Substitutions in a minibinder against a bacterial DNA-binding protein

The surface this binder covers is mostly helical, a mix of nonpolar side chains and small hydroxyl groups with several charged residues among them. It belongs to a bacterial DNA-binding protein, and the sequence used may be just one domain. The structures and binding effects described here are all predictions, and nothing has been measured.

Target sequence: MNTTELIKQWAIDRNLHTADPNKQFDKLIEEYGELVNGLNKGNKEIIVDSIGDMYVVLTIMMQQINGYMDTALRLSNYYDGTATTLDYVERLYYLGKTLKEFTDGNTDLFSAVQTMVTEVIELLKETSKENDVSFDECIDAAYNEIKDRKGKMIDGVFVKESDLID

Starting binder, 81 residues: DKIKLTDEEGEELLEYFLDMFGIDKEKNKEDVEEAREEQRRNGMTVREYFEYLKKKFPEFLKNPRASRDVNLILRYFLRRR

Predicted structure:
């Protein structure tokens, strides 16, 4: 299985694949904030971790809408130009808005959600290139970090054991 | 562009189109096979085949941003030249 299929299986094993994709979008915004932090500090470890975590979140989000993450990954091209914060904010805004409309019942927006995910992947690939890190290694590192992670589902969100309140 | 799709590229374009627009291959089996045969028979460019597919499956392209979705797929094939 490729890493994307391993992430999907990880989510299935935890019943995360049936959870609300709009909560995955909230998590995506959180991970993007961490990427910005890493970029501002020039911290490659944070950049690698954040890119990988964003990919994991996007993979689960696509799974939750019965989308085709492998097709999105293949269609993603390196972004032409610098991947700026405003480029990310534009795509993230449209992804969140379109995803909400889709989950509210406008199923004609299925392709629009997948396109926005694909465009965010394009930005992630460009950011990895700009910072001399391998996109594929970011993805592999993220899976290796989560594969043995313990925790439980609380209100549609996977909460790792270290974050659980007794 | 004027460069015609190979049969392999045509199969890829069709597959990505179906995936991106959520077109079920079994429920639309006859239309999908007709689309496959049309490219094989006529040897279309990327743009020609995509225009054909848009006309073949119009009910799946109702969303107001379908042109952006189309451009994503076109970009992939045009950049591979």
């Amino acid at each position: 299985m490729n890493t994307t299929e391993l992430i999907k299986q990880w989510a299935i094993d935890r019943n995360l694949h049936t959870a609300d994709p709009n909560k995955q979008f909230d998590k995506l915004i959180e991970e993007y904030g961490e990427l910005v932090n890493g970029l501002n500090k020039g911290n490659k470890e944070i950049i690698v971790d954040s890119i990988g975590d964003m990919y994991v979140v996007l993979t689960i989000m696509m799974q939750q809408i019965n989308g085709y993450m492998d097709t999105a990954l293949r269609l993603s091209n390196y972004y032409d130009g610098t991947a700026t914060t405003l480029d990310y904010v534009e795509r993230l805004y449209y992804l969140g808005k379109t995803l909400k409309e889709f989950t509210d019942g406008n199923t004609d927006l299925f392709s629009a959600v997948q396109t926005m995910v694909t465009e965010v992947i394009e930005l992630l690939k460009e950011t990895s290139k700009e910072n001399d890190v391998s996109f594929d290694e970011c993805i592999d590192a993220a899976y290796n970090e989560i594969k043995d992670r313990k925790g439980k589902m609380i209100d549609g969100v996977f909460v790792k054991e270290s974050d659980l309140i007794d | 562009d004027k460069i015609k799709l190979t049969d392999e590229e045509g199969e890829e374009l069709l597959e990505y189109f179906l995936d991106m627009f959520g077109i079920d291959k079994e429920k639309n089996k006859e239309d999908v096979e007709e689309a496959r045969e049309e490219q094989r028979r006529n040897g279309m460019t990327v743009r020609e085949y995509f225009e054909y597919l848009k006309k073949k499956f119009p009910e799946f392209l109702k969303n107001p941003r379908a042109s952006r979705d189309v451009n994503l797929i076109l970009r992939y094939f045009l950049r591979r030249r």

From the binder's first helix, Tyr16, Asp19, Met20 and Phe21 cover target Tyr68, Thr71, Arg74, Leu75, Ser111 and Gln114. The fourth helix brings Arg65 to target Tyr94 and Thr98, then runs along target Ser111, Thr115, Thr118, Glu119 and Glu122. In the loop just before it, binder Asn63 hydrogen-bonds to target Ser111 and the backbone of target Asp108. Every substitution is made in the binder, and each step starts from the best design so far and is compared with it.

1. Valine in place of Phe77 makes a far poorer predicted binder. This fourth-helix phenylalanine has no lasting contact with the target, yet the valine variant cannot be placed on the surface with any certainty. Interface contacts do not explain the loss; the ring may support the binder's own fold.

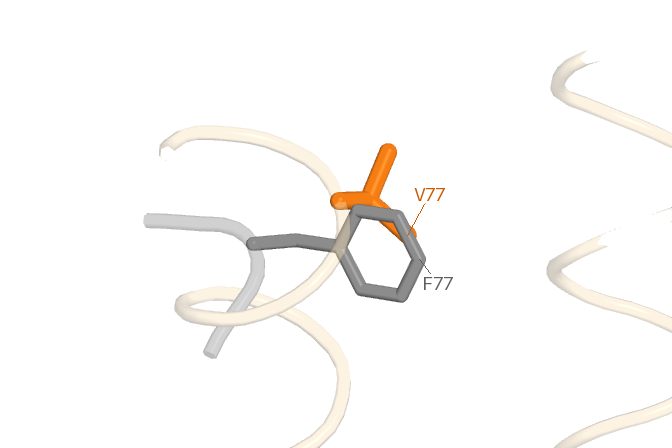
Valine in place of Phe77, with the old side chain gray and the new one orange; target residues, blue in close-ups, are too distant to be drawn here. Throughout, dashed lines are the polar contacts of just the one model drawn; the text follows the consensus of the predictions, so the two can differ.

2. With tryptophan in place of Tyr16, predicted affinity is lower. The tyrosine, on the first helix, lies against target Thr71, Arg74 and Leu75. Tryptophan keeps the threonine and leucine but loses the arginine, and binder Lys62 leaves target Asp108. The larger indole probably fits this patch less well, and tyrosine stays.

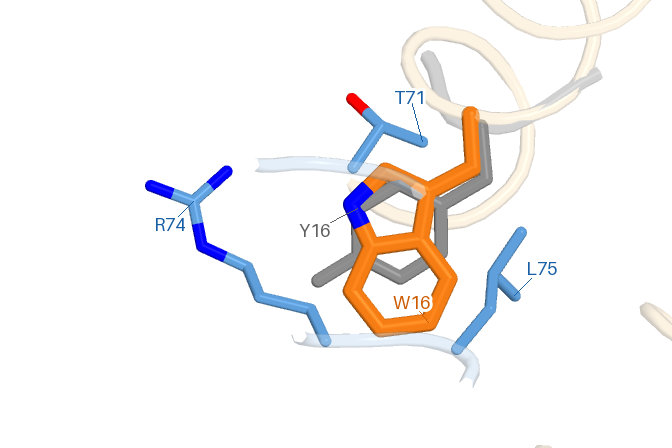
Tryptophan in place of Tyr16, beside target Thr71, Arg74 and Leu75.

3. Lysine in place of Arg79 gives a better predicted binder and is carried forward. Near the end of the fourth helix, the arginine has no consistent partner. Lysine rests against target Tyr78 and forms a salt bridge with target Asp80. The likely benefit is that it suits both features of this target loop, offering methylene groups to the ring and a positive charge to the carboxylate.

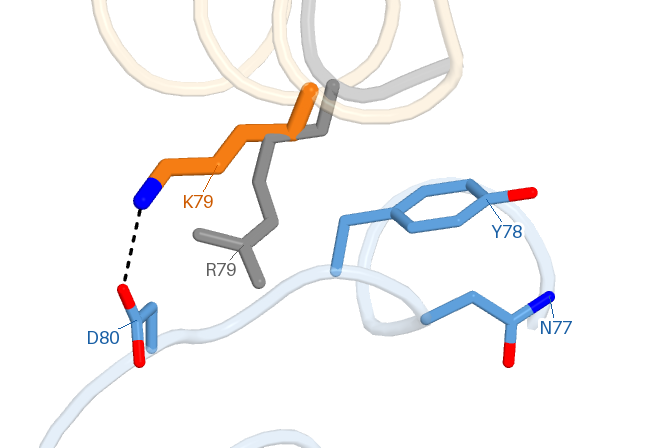
Lysine in place of Arg79, with target Asn77, Tyr78 and Asp80.

4. With phenylalanine in place of Arg65 and histidine in place of Arg68, predicted affinity is higher, and both are kept. Early in the fourth helix, Arg65 hydrogen-bonds to target Thr98 and touches target Ala112, whereas phenylalanine settles among target Tyr94, Thr98, Leu109 and Ala112. Binder Arg68 forms salt bridges with target Glu90 and Glu119 and leans on target Met116, but sits near the like charge of target Arg91. Histidine trades all this for a hydrogen bond to target Glu119. Binder Ile73 also gains contact with target Leu75. Covering a largely nonpolar patch and easing repulsion could each help, but their contributions cannot be separated.

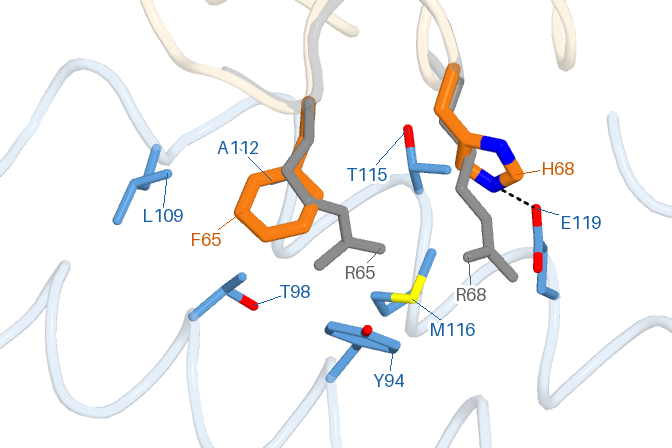
Phenylalanine in place of Arg65 and histidine in place of Arg68, among target Tyr94, Thr98, Leu109, Ala112, Met116 and Glu119.

5. Tryptophan in place of Gly22 leaves predicted affinity far lower. The glycine, in the loop after the first helix, only grazes target Phe110, and the variant has no reliable bound arrangement. There may be no room for an indole, or the loop may need backbone angles that glycine adopts most easily.

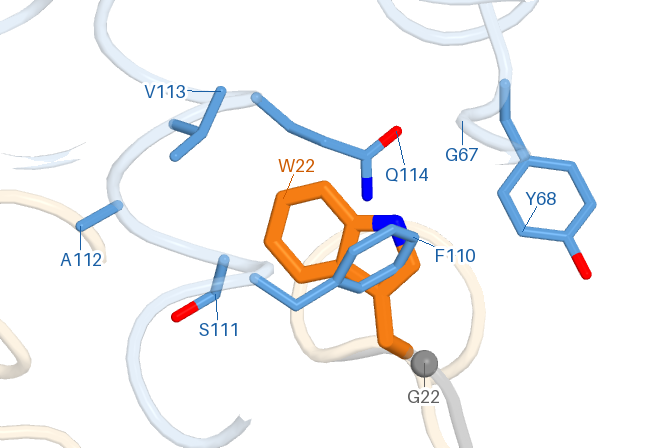
Tryptophan in place of Gly22, overlaid on the earlier design's pose, near target Tyr68, Phe110, Ser111 and Gln114.

6. Glutamate in place of Asp19, together with alanine in place of Glu38, yields a much poorer predicted binder. Like the aspartate, Glu19 touches target Tyr68, hydrogen-bonds to target Thr71 and has a backbone hydrogen bond with target Gln114, but it no longer fits closely against the threonine. In the binder's loop, Asn63 lets go of target Asp108 and Leu109, which Lys62 and Pro64 respectively take up. Position 38, on the second helix, has no regular target contact in either form. The longer acid may shift the binder, or the alanine may affect its fold; this step cannot tell which.

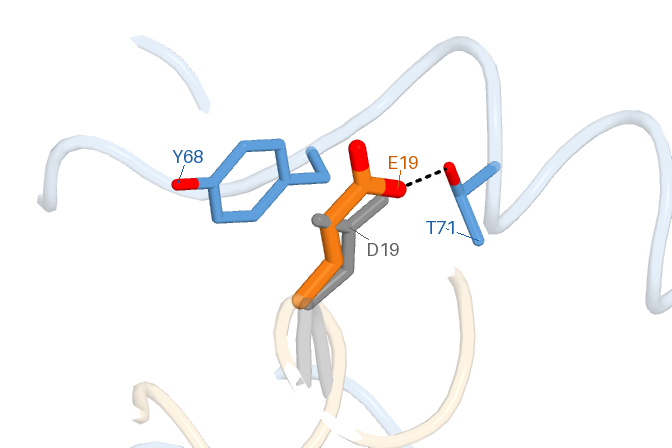
Glutamate in place of Asp19, next to target Tyr68 and Thr71.

7. With tryptophan in place of Phe65 and methionine in place of Arg80, predicted affinity is far lower. Tryptophan keeps target Ala112 and reaches target Met116, but gives up target Tyr94, Thr98 and Leu109. At the other end of the helix, methionine loses the arginine's contact with target Tyr78. Binder His68 gains close contact with target Glu119. Either substitution could be responsible, though the indole appears badly matched to the patch that phenylalanine fills.

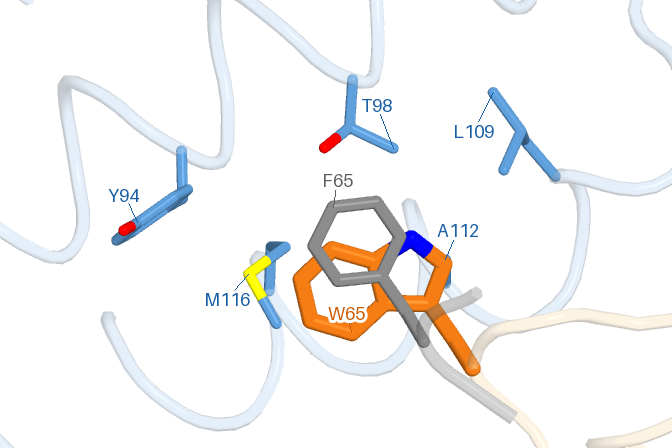
Tryptophan in place of Phe65, with target Tyr94, Thr98, Leu109, Ala112 and Met116.

8. Lysine in place of Leu72 produces a far poorer predicted binder. Midway along the fourth helix, leucine sits against target Thr115 and Thr118, whose methyl groups suit a nonpolar neighbor. With lysine, no dependable model of the complex emerges, plausibly because a charge is costly to bury here.

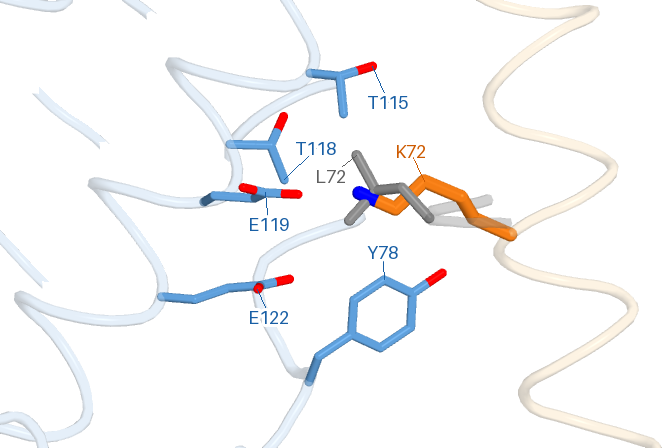
Lysine in place of Leu72, with target Tyr78, Thr115, Thr118, Glu119 and Glu122.

9. Lysine in place of Arg80 leaves predicted affinity essentially unchanged. Both long, basic side chains lie against target Tyr78, so the guanidinium group seems to add nothing special. The best design so far retains arginine.

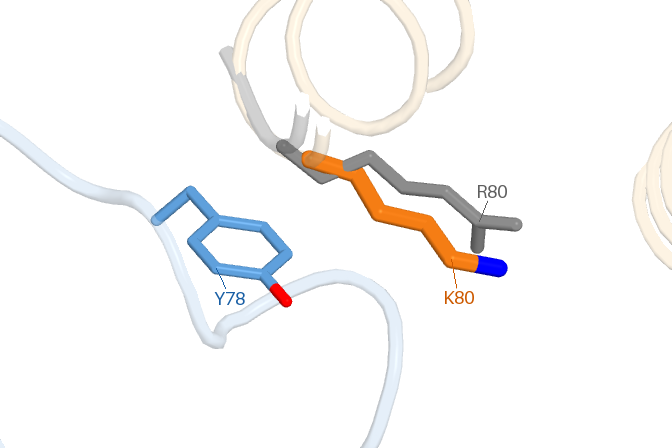
Lysine in place of Arg80, beside target Tyr78.

10. Leucine in place of Phe50 makes a better predicted binder, which becomes the best design so far. Neither residue at this third-helix position has a persistent target partner, so the contacts offer no explanation. An effect on the binder's internal packing is possible.

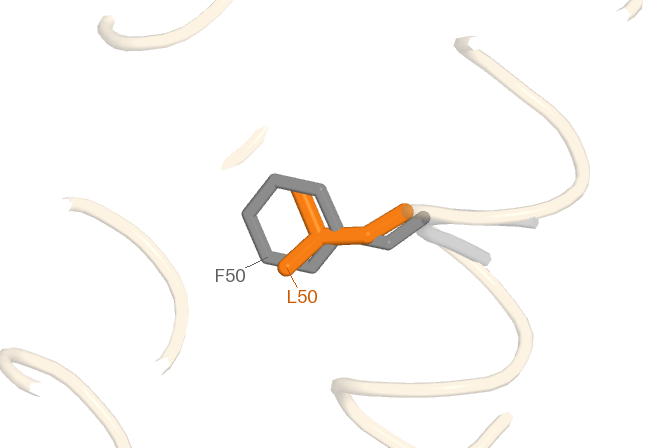
Leucine in place of Phe50, with no target residue near enough to be drawn.

11. For tyrosine in place of Asp19 combined with serine in place of Asp69, predicted affinity is much lower. Tyr19 keeps target Tyr68 and the backbone bond with target Gln114 but loses target Thr71 altogether. On the fourth helix, Asp69 hydrogen-bonds to target Ser111, Thr115 and the backbone of Ala112, while serine holds only the threonine. Binder Met20 also loses packing against target Thr71 and Gln114, and binder Phe65 leaves target Leu109, although binder His68 fits closer to target Glu119. The disturbance is widespread and cannot be assigned to either substitution alone.

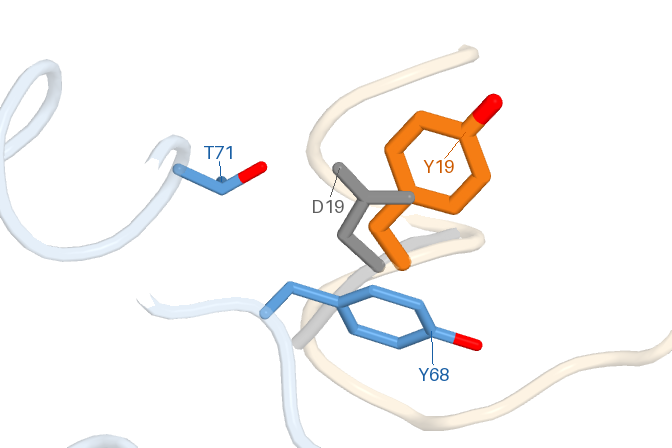
Tyrosine in place of Asp19, near target Tyr68 and Thr71.

12. Histidine in place of Met20 gives a far poorer predicted binder. From the first helix, methionine spans target Thr71, Leu75, Gln114 and Thr115. Histidine adds hydrogen bonds to target Thr115 and the backbone of target Ser111 but abandons target Thr71 and Leu75. Farther away, binder Phe65 loses target Thr98, and binder Tyr76 and Lys79 lose target Tyr78. New polar bonds apparently do not make up for a flexible nonpolar chain that bridges the site.

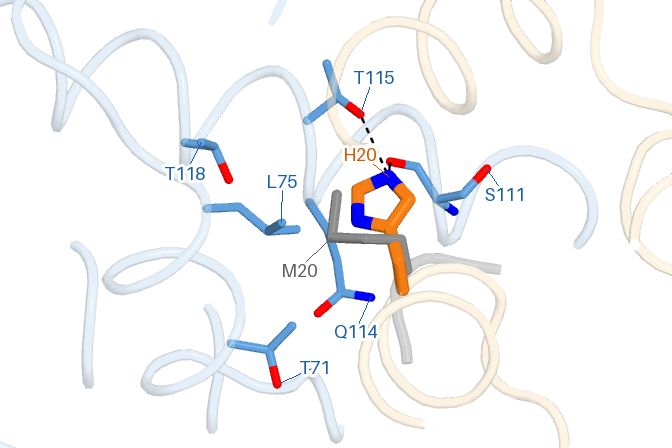
Histidine in place of Met20, among target Thr71, Leu75, Ser111, Gln114, Thr115 and Thr118.

13. With glutamine in place of Met20 and proline in place of Phe21, predicted affinity is far lower. Beforehand, methionine makes the bridge just described and phenylalanine rests on target Ser111; afterward, the binder's position is too uncertain to read contacts. Glutamine brings a polar amide to a partly nonpolar site, and proline may distort the end of the helix. Either could be enough.

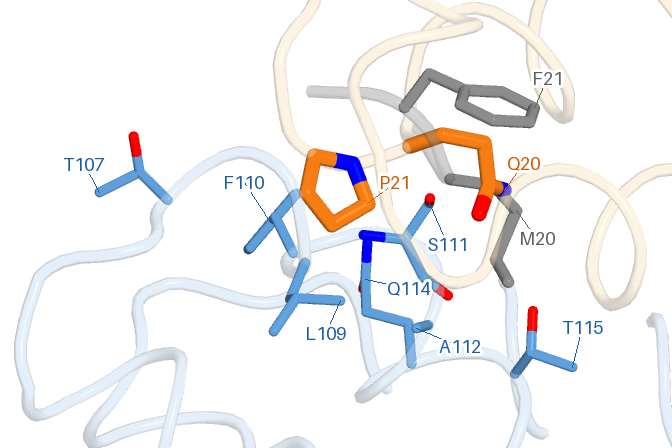
Glutamine in place of Met20 and proline in place of Phe21, overlaid on the earlier design's pose, near target Phe110, Ser111, Gln114 and Thr115.

14. Tryptophan in place of Phe21, paired with valine in place of Pro64, makes a much poorer predicted binder. Tryptophan stays on target Ser111 and adds a hydrogen bond to it, while valine loses the loop proline's faint touch on target Leu109. Binder Asp69 gains packing against target Thr115, but binder Met20 loses it against target Thr71, as does binder Asn63 against target Asp108. A bulkier ring or a less constrained loop might account for this.

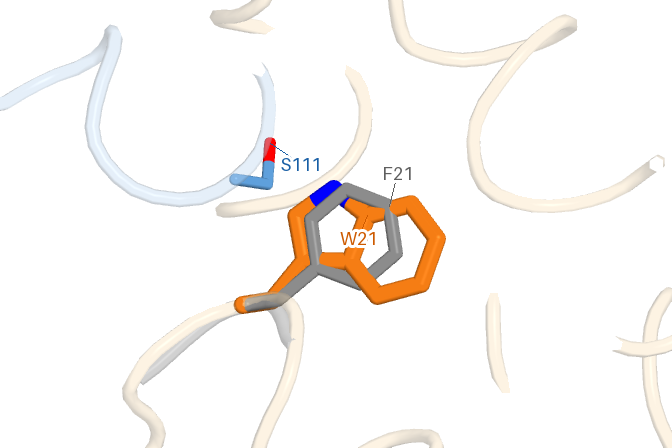
Tryptophan in place of Phe21 in the paired variant, with target Ser111.

15. With tryptophan in place of Phe21 on its own, predicted affinity is again far lower, so this substitution needs no help from valine to do harm. The ring still meets target Ser111, but binder Met20 loses target Thr115, and binder Asn63 exchanges target Asp108, hydrogen bond included, for target Ala112. New contacts from binder Pro64 to target Leu109 and binder Phe65 to target Met116 do not compensate. The extra bulk probably unseats its neighbors.

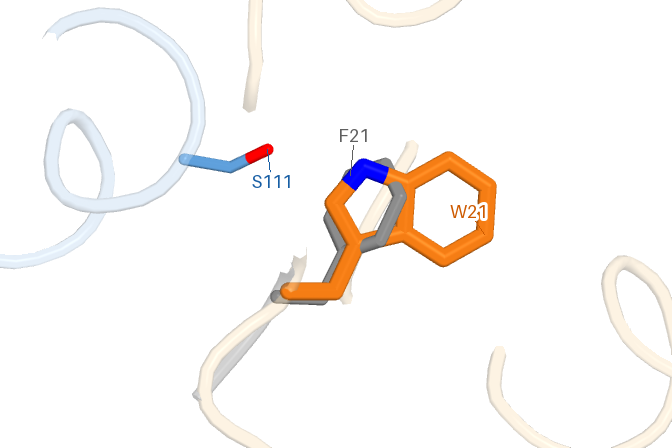
Tryptophan in place of Phe21 alone, with target Ser111.

16. Lysine in place of Tyr16 results in a poorer predicted binder. Like tyrosine, it reaches target Thr71, Arg74 and Leu75, and that arginine gains a salt bridge from binder Glu12 and a hydrogen bond from binder Tyr76. However, binder Met20 slips off target Thr71, Leu75 and Thr115 and onto target Ser111. Taken with step 2, this suggests that tyrosine has the shape to cover its own patch while keeping the methionine seated.

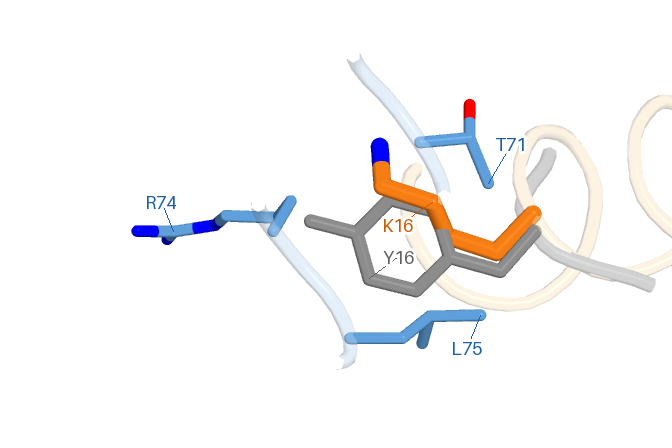
Lysine in place of Tyr16, beside target Thr71, Arg74 and Leu75.

17. With threonine in place of Asp69, predicted affinity is about the same, and aspartate stays. Threonine retains the hydrogen bond to target Thr115 but loses target Ser111 and Ala112, while binder His68 settles against target Thr115 and Glu119. The aspartate's other bonds therefore seem dispensable or replaceable. This casts some suspicion on Tyr19 in step 11, although serine at position 69 is never tested alone.

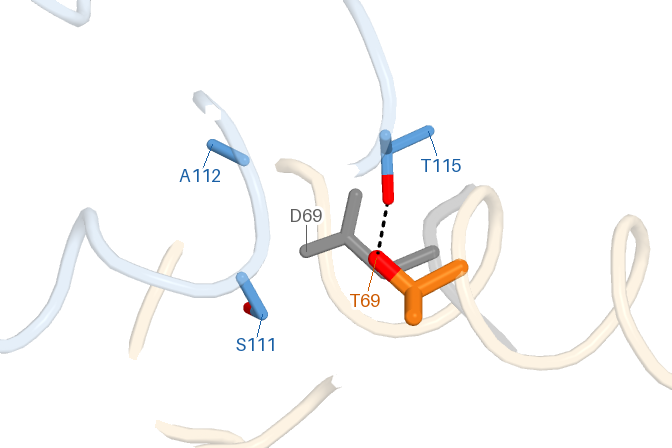
Threonine in place of Asp69, with target Ser111, Ala112 and Thr115.

The best design overall comes from step 10 and is a far better predicted binder than the start. It carries leucine in place of Phe50, phenylalanine in place of Arg65, histidine in place of Arg68 and lysine in place of Arg79.

Final binder: DKIKLTDEEGEELLEYFLDMFGIDKEKNKEDVEEAREEQRRNGMTVREYLEYLKKKFPEFLKNPFASHDVNLILRYFLKRR

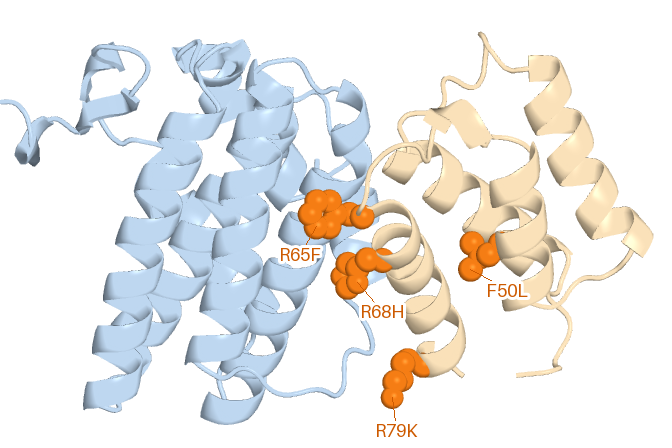
The whole final complex, with the target pale blue, the binder pale orange and side chains that differ from the start as orange spheres.

On the binder's first helix, the predictions favor a close fit in size: tyrosine at 16 over target Thr71, Arg74 and Leu75, flexible nonpolar methionine at 20, and phenylalanine at 21 on target Ser111. Aspartate at 19 also seems to suit target Thr71, though its replacements come only in pairs.

On the fourth helix, they favor phenylalanine at 65 in the patch around target Tyr94 and Leu109, together with histidine at 68 facing target Glu119. Position 69 takes aspartate or threonine bonded to target Thr115, position 72 nonpolar leucine, and position 79 a lysine reaching target Tyr78 and Asp80, while arginine and lysine serve about equally at 80. Binder Asn63, Arg75 (paired with target Glu122) and Tyr76 complete the modelled interface but are never varied. Away from firm target contact, the predictions favor the binder's Gly22, Leu50 and Phe77.

They disfavor tryptophan at binder positions 16, 21 and 22, lysine at 16 and 72, and the polar replacements tried at 20. On this surface, an added hydrogen bond does not appear to repay the loss of well-fitted nonpolar packing.